Side-chain swaps in an antibody Fv modelled against a DUF4936 family protein

The site on this DUF4936 family protein from Aquabacterium posed a problem of mixed chemistry. Methionine, proline, phenylalanine and alanine lay among polar and charged groups, so a binder had to cover nonpolar surface while leaving those groups with partners or access to water. The structures described here were all predictions, and every outcome was computed from them rather than measured.

Target sequence: MRSLYVYYKVEPAQADALREAVYRWHQGLRNDMPGLVAALHQRADTAVPGPLTWMETYHFNGHPSAQAWAAFEQLLEAQAAGLPPGILGPRHVERFDRLHAARNHD

Starting Fv: VH: QVQLVQSGAEVKKPGASVKVSCKASGYTYRFYLIEWVRQAPRQGLEWMGEIFHRIGVTRLNQKFKDRVTMTRDTSTSTVYMELSSLRSEDTAVYYCARQDILSTMEYWGQGTLVTVSS VL: DIVMTQTPLSLSVTPGQPASISCRSSQSLDDTDGVSYLYWYLHKPGQPPQLLIYEGSNRASGVPDRFSGSGSGTDFTLKISRVEAEDVGVYYCMQDYSLPITFGGGTKVEIK

Predicted complex (target, then binder):
Amino acid sequence: MRSLYVYYKVEPAQADALREAVYRWHQGLRNDMPGLVAALHQRADTAVPGPLTWMETYHFNGHPSAQAWAAFEQLLEAQAAGLPPGILGPRHVERFDRLHAARNHD
Amino acid sequence: QVQLVQSGAEVKKPGASVKVSCKASGYTYRFYLIEWVRQAPRQGLEWMGEIFHRIGVTRLNQKFKDRVTMTRDTSTSTVYMELSSLRSEDTAVYYCARQDILSTMEYWGQGTLVTVSS
Amino acid sequence: DIVMTQTPLSLSVTPGQPASISCRSSQSLDDTDGVSYLYWYLHKPGQPPQLLIYEGSNRASGVPDRFSGSGSGTDFTLKISRVEAEDVGVYYCMQDYSLPITFGGGTKVEIK
Repeated sequence: MRSLYVYYKVEPAQADALREAVYRWHQGLRNDMPGLVAALHQRADTAVPGPLTWMETYHFNGHPSAQAWAAFEQLLEAQAAGLPPGILGPRHVERFDRLHAARNHD
Repeated sequence: QVQLVQSGAEVKKPGASVKVSCKASGYTYRFYLIEWVRQAPRQGLEWMGEIFHRIGVTRLNQKFKDRVTMTRDTSTSTVYMELSSLRSEDTAVYYCARQDILSTMEYWGQGTLVTVSS
Repeated sequence: DIVMTQTPLSLSVTPGQPASISCRSSQSLDDTDGVSYLYWYLHKPGQPPQLLIYEGSNRASGVPDRFSGSGSGTDFTLKISRVEAEDVGVYYCMQDYSLPITFGGGTKVEIK
């Protein structure tokens, strides 16, 4: 199972509008794709004052092929360009393949 | 119900081009790739390439990359495959197939016969 | 490119008897979760290809339970427990582990 992690810094003054935009964006993605699990996180122990650090997380209940993952990442980048201002610097992308899970398979 | 409808059969001369359409309908999810697969007479199936409908990005089999163009019209949910510099070896049935994020080519068009003859 | 090798090239089967088709890939088709990106199709004359088995062993929707897929890594098998007249056609294995997507050479199944 692959997971995608996308993280970046966020300007606090623009965070509320940006968070709402990401929420609406993720709802649209879920409606477009069976099994998508998408969430937005904020780093819990950010020093104040200072930029926030946010992380988008993505995985699927299922196994997208390598080309399907590549197409999904291209979609994310294309649609992220339409987000309102607030992201500081680049969006960093990390890909992890699960080695094992403690829960569940029959 | 997901349905893929292709344009009708074509007869072409060597050196010409052909453009086959594939219209998708009846789907619940909007994230999908359209694959193009052909079968020449008495031969197996051959993958030609794919197009990501939403943003128009393509990935082509290197065998065809200089002769194949894939495009889409998002307003009609239609993709197009154009094969140029046709040769007699390009006589085949051309299929489009839909790949969703968690599946493979499950839904196929009816096929389009392209005949290349002098 | 991943080469997919099918055997046999053809089968002539008495109705009601089993059939078995082998597919070998030139490299492993498994991901780190052990999921095999190996698929089986039936292509009947005048119809588009029909997906039978996905991810090595799962039957596609509406496919009879007389069809079963097995194997992993580089070696895969499609079995038909009792061949019926409607099963006539050419069977292909396919991989979508990496591009280009490639098919096996096909196995023609006939009723004798």

Heavy- and light-chain residues carry the prefixes H: and L:, and target residues carry none. Numbering is sequential along each chain and follows no antibody scheme. Each round was built on and compared with the parent, the best design up to that point.

Round 1. H:L102R replaced a CDR-H3 leucine that rested on P34, F60, G62 and P64. The modelled interaction got much weaker, and the swap was dropped. The variant could not be placed reliably on the target, probably because this largely nonpolar patch offered little compensation for burying a charge.

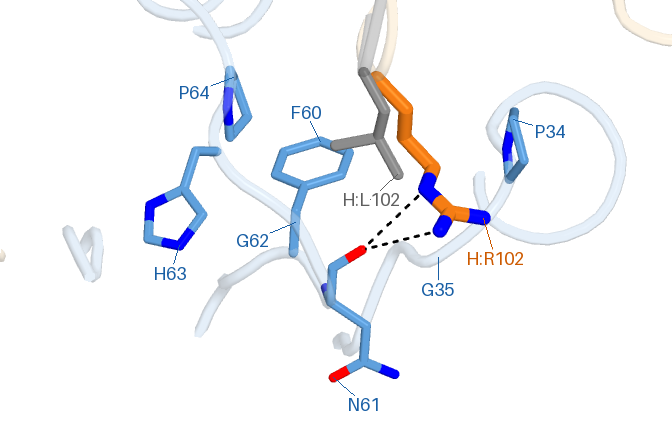
H:L102R near target P34, F60, G62 and P64, with the old side chain gray, the new one orange and target residues blue. Here and below, any dashes link polar atoms that lie close in one sampled model; the text goes by what most predictions agree on, which may be fewer bonds.

Round 2. H:R59M was paired with H:I101Y. The CDR-H2 arginine had hydrogen-bonded to the Q67 backbone, while the CDR-H3 isoleucine sat among M33, P34, F60, P64 and A68. The pair ranked far worse and gave no dependable binding geometry. Methionine could not supply that hydrogen bond, and tyrosine may have fitted the isoleucine's niche poorly, but the two effects were not separable.

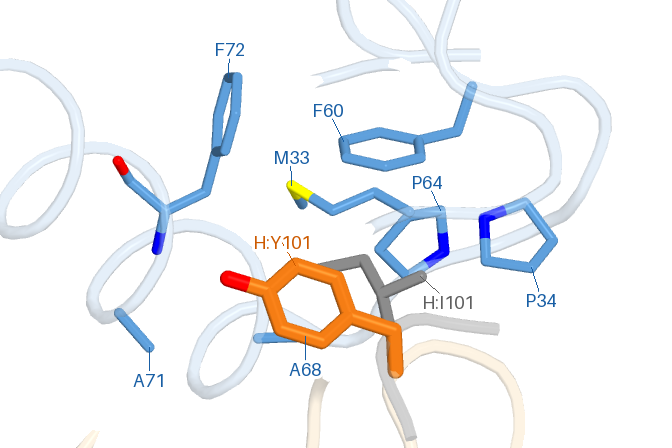
H:I101Y with target M33, P34, F60, P64 and A68.

Round 3. H:Y29G changed a CDR-H1 tyrosine lying against D32, M33 and P34. The swap was expected to reduce affinity, and the Fv's position became uncertain. Glycine removed the ring's packing surface and may also have loosened the loop.

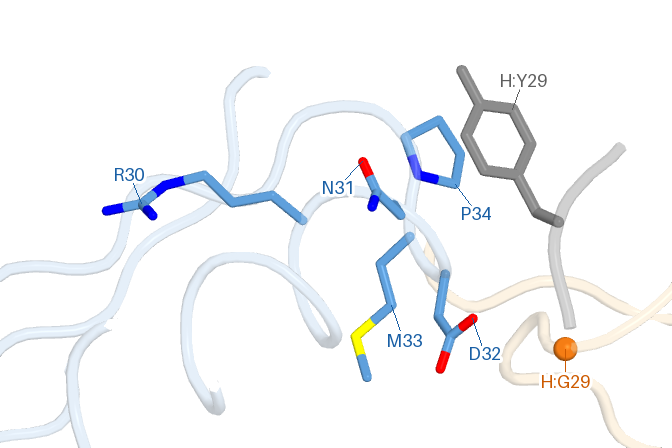
H:Y29G, laid onto the parent's pose, beside target D32, M33 and P34.

Round 4. H:T28S and H:L33Y altered CDR-H1, where the threonine had grazed N31 and the leucine had lightly touched Q67, A68 and A71. The predicted effect was strongly negative, with no well-defined complex. Tyrosine may have crowded the target helix or buried its hydroxyl unpaired, although the serine could also have contributed.

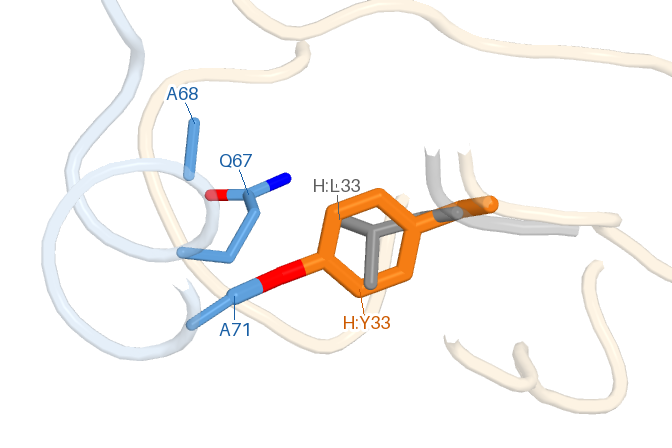
H:L33Y facing target Q67, A68 and A71.

Round 5. H:V57M and L:D96A changed two marginal contacts, a CDR-H2 valine near Q74 and a CDR-L3 aspartate near S65 and Q67. Together they were predicted to be harmless but no improvement, so the parent was retained. Methionine packed against Q74, and alanine skimmed S65, A66 and Q67, while the salt bridge from L:D33 to R98 disappeared. The gain and the loss may have offset each other.

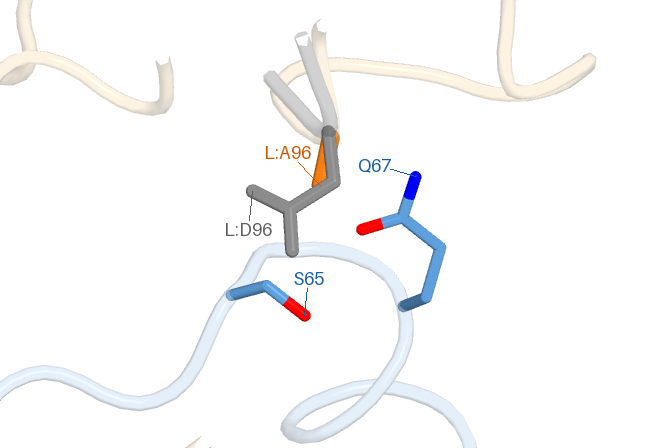
L:D96A beside target S65 and Q67.

Round 6. H:L33T came with H:L102I. The first leucine had bordered Q67, A68 and A71, and the second had covered P34, F60, G62 and P64. This variant ranked far below the parent, and its placement was unresolved. Both new residues branch next to the backbone, which could have disturbed packing shaped around leucine, but neither could be blamed individually.

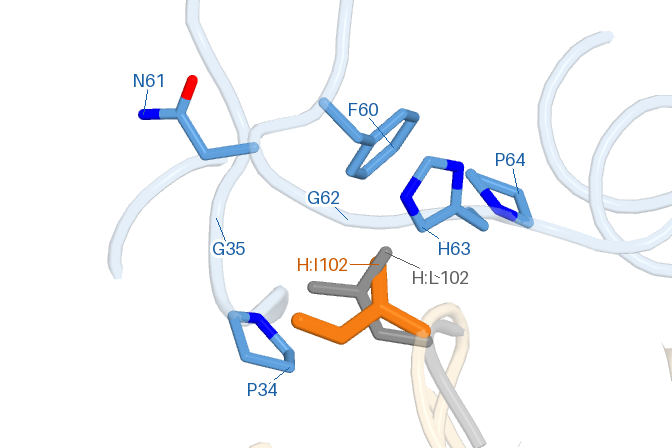
H:L102I with target P34, F60, G62 and P64.

Round 7. H:R30M was combined with H:I101L. The arginine had lain against D32, their backbones hydrogen-bonded, and the isoleucine had contacted M33, P34, F60, P64 and A68. A large loss of affinity was predicted, and no trustworthy arrangement emerged. Removing a positive charge beside D32, moving the branch point of a closely packed side chain, or both might have been responsible.

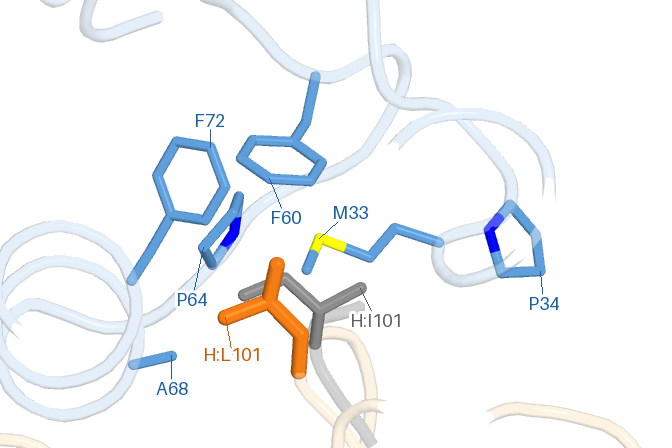
H:I101L among target M33, P34, F60, P64 and A68.

Round 8. H:L33F and H:I101W put aromatic rings in place of the leucine near Q67, A68 and A71 and the isoleucine on the patch around M33 and F60. The combination was predicted to be very harmful. No reliable contacts could be read, but two larger residues converging near A68 may have held the Fv away from the surface.

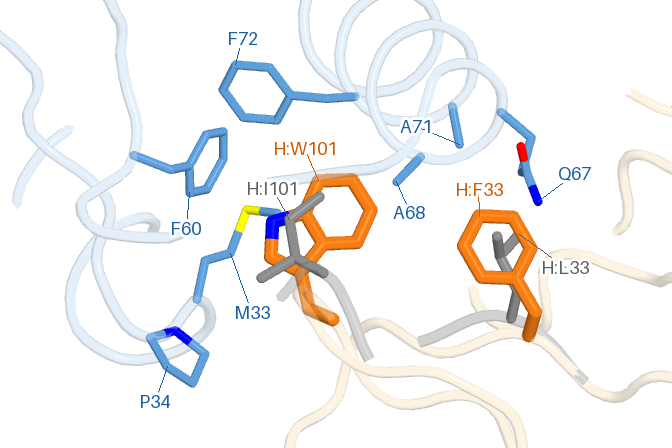
H:I101W and H:L33F with target M33, F60, A68, A71 and F72.

Round 9. H:R54L replaced a CDR-H2 arginine that formed a salt bridge with D32. The modelled interaction got much stronger, and this variant became the parent. Leucine only brushed L75, while H:Q99 gained packing against Q67. These small changes did not account for so large an effect. Possibly the salt bridge had not repaid the cost of holding a flexible, charged side chain beside nonpolar surface.

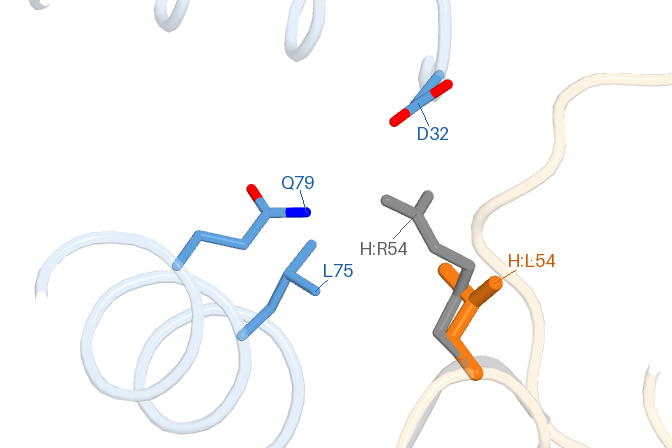
H:R54L near target D32, L75 and Q79.

Round 10. H:I101L and L:I101D changed an isoleucine in each chain. The heavy-chain one had nestled against M33, P34, F60, P64 and A68, whereas the one in CDR-L3 just reached Q67. The result ranked far worse than the new parent and lacked a convincing binding mode. Together with round 7, this suggested that isoleucine's shape mattered in CDR-H3, although a partly buried aspartate could also have explained the loss.

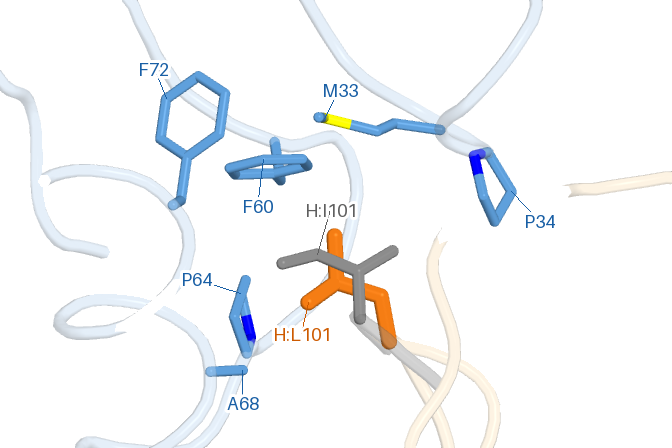
H:I101L beside target M33, P34, F60, P64 and A68.

Round 11. H:F52L exchanged a CDR-H2 phenylalanine that leaned on A71 and L75. The swap was expected to enhance affinity and was carried forward. Leucine kept only the A71 contact, but H:L54 now packed against L75 and H:I55 against A78. Meanwhile H:Q99 lost its S65 hydrogen bond and Q67 packing, and H:I101 drew away from M33. The smaller residue plausibly let CDR-H2 settle along the helix, outweighing those losses.

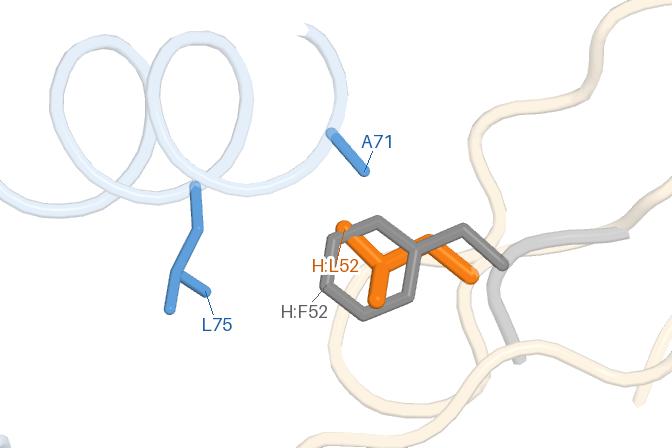
H:F52L facing target A71 and L75.

Round 12. H:Y29N put a small amide where tyrosine had spanned D32, M33 and P34. The predicted effect was large and negative. Asparagine retained only P34, the backbone hydrogen bond between H:R30 and D32 was lost, and H:L102 came off P34, although H:I101 regained M33. As with glycine, the likely cause was removal of a broad ring that braced CDR-H1 against the target.

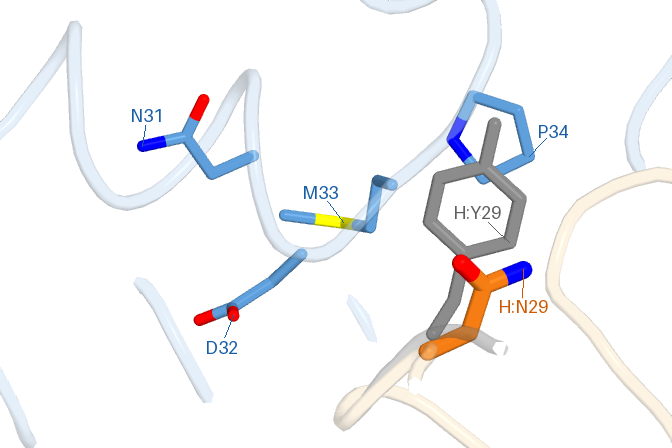
H:Y29N with target N31, D32, M33 and P34.

Round 13. H:L33F was joined by L:I101Q. In this parent the leucine rested on A71, and the isoleucine made glancing contact with Q67. The modelled interaction got weaker. Phenylalanine reached both A68 and A71, and H:F31 added packing on D32, but glutamine found no lasting partner. H:I55 also left A78, and L:T32 lost a hydrogen bond to the R98 backbone. Either swap may have shifted the Fv at the expense of its outer contacts.

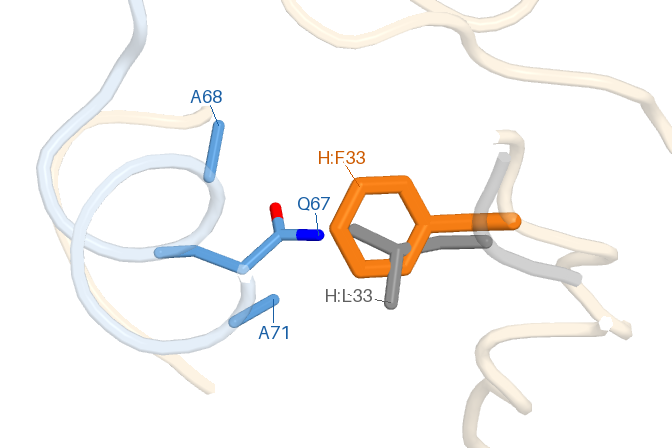
H:L33F beside target Q67, A68 and A71.

Round 14. H:L33M alone replaced the same leucine on A71. The variant ranked about level with the parent and was not adopted. Methionine preserved that contact, H:F31 packed against D32, and L:D96 both touched and hydrogen-bonded to Q67. A flexible nonpolar residue of similar size apparently served as well as leucine, and the added contacts brought no evident benefit.

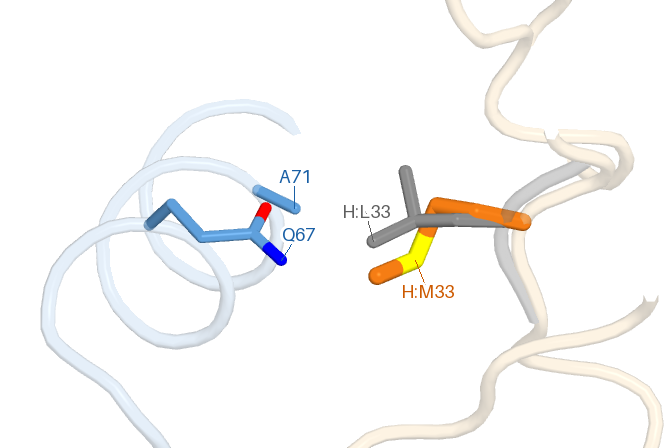
H:L33M near target Q67 and A71.

Round 15. L:D96A and L:P100R changed CDR-L3, where the aspartate had skirted S65 and Q67 and the proline had made no consistent target contact. The pair was predicted to be helpful, and both swaps were kept. L:A96 formed a backbone-to-backbone hydrogen bond with A66, while L:R100 scarcely met Q67. H:L33 and H:E50 packed against Q67, and H:Q99 recovered its hydrogen bond to S65. In exchange, H:R59 lost its bond to the Q67 backbone, and L:Y37 lost its hydrogen bond and packing with P64. Replacing the proline and changing the loop's charge may have reseated CDR-L3. Neither swap earned the credit alone, since L:D96A had otherwise appeared only in the neutral pair of round 5.

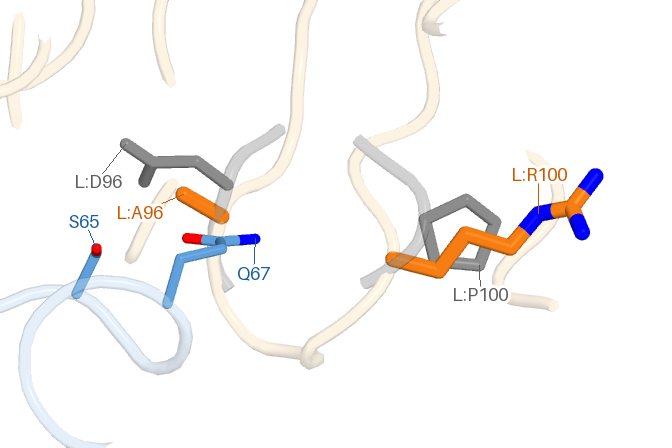
L:D96A and L:P100R with target S65 and Q67.

The best design overall came from round 15 and carried H:F52L, H:R54L, L:D96A and L:P100R. It ranked far better than the starting Fv, and its interface was predicted with confidence.

Final Fv: VH: QVQLVQSGAEVKKPGASVKVSCKASGYTYRFYLIEWVRQAPRQGLEWMGEILHLIGVTRLNQKFKDRVTMTRDTSTSTVYMELSSLRSEDTAVYYCARQDILSTMEYWGQGTLVTVSS VL: DIVMTQTPLSLSVTPGQPASISCRSSQSLDDTDGVSYLYWYLHKPGQPPQLLIYEGSNRASGVPDRFSGSGSGTDFTLKISRVEAEDVGVYYCMQAYSLRITFGGGTKVEIK

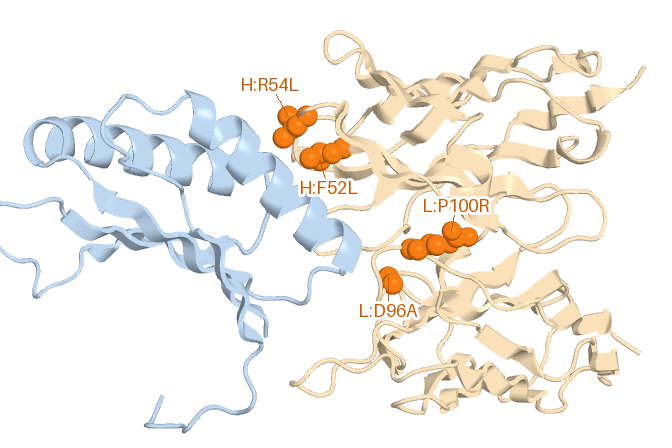
The final complex, with the target pale blue, the binder pale orange and side chains that differ from the start as orange spheres.

Overall, the predictions favored a closely fitted nonpolar core. The aromatic H:Y29 and H:F31 covered the region around M33, with the backbones of H:R30 and H:F31 hydrogen-bonded to D32. The aliphatic H:I101 and H:L102 filled the patch formed by P34, F60 and P64. Along the helix bearing A71 and L75, leucine was preferred to the original phenylalanine and arginine at H:52 and H:54, and leucine or methionine suited H:33. Polar contacts surrounded this core, including salt bridges from H:R30 to D32 and L:D33 to R98, and hydrogen bonds from H:Q99 to S65 and L:E55 to H63. Near A66 and Q67, L:A96 and L:R100 were favored as a pair.

The predictions argued most directly against small replacements for H:Y29 and against arginine at H:102. Less certainly, because these swaps always came in pairs, they also discouraged reshaping H:I101, placing an aromatic ring or threonine at H:33, and making L:I101 polar.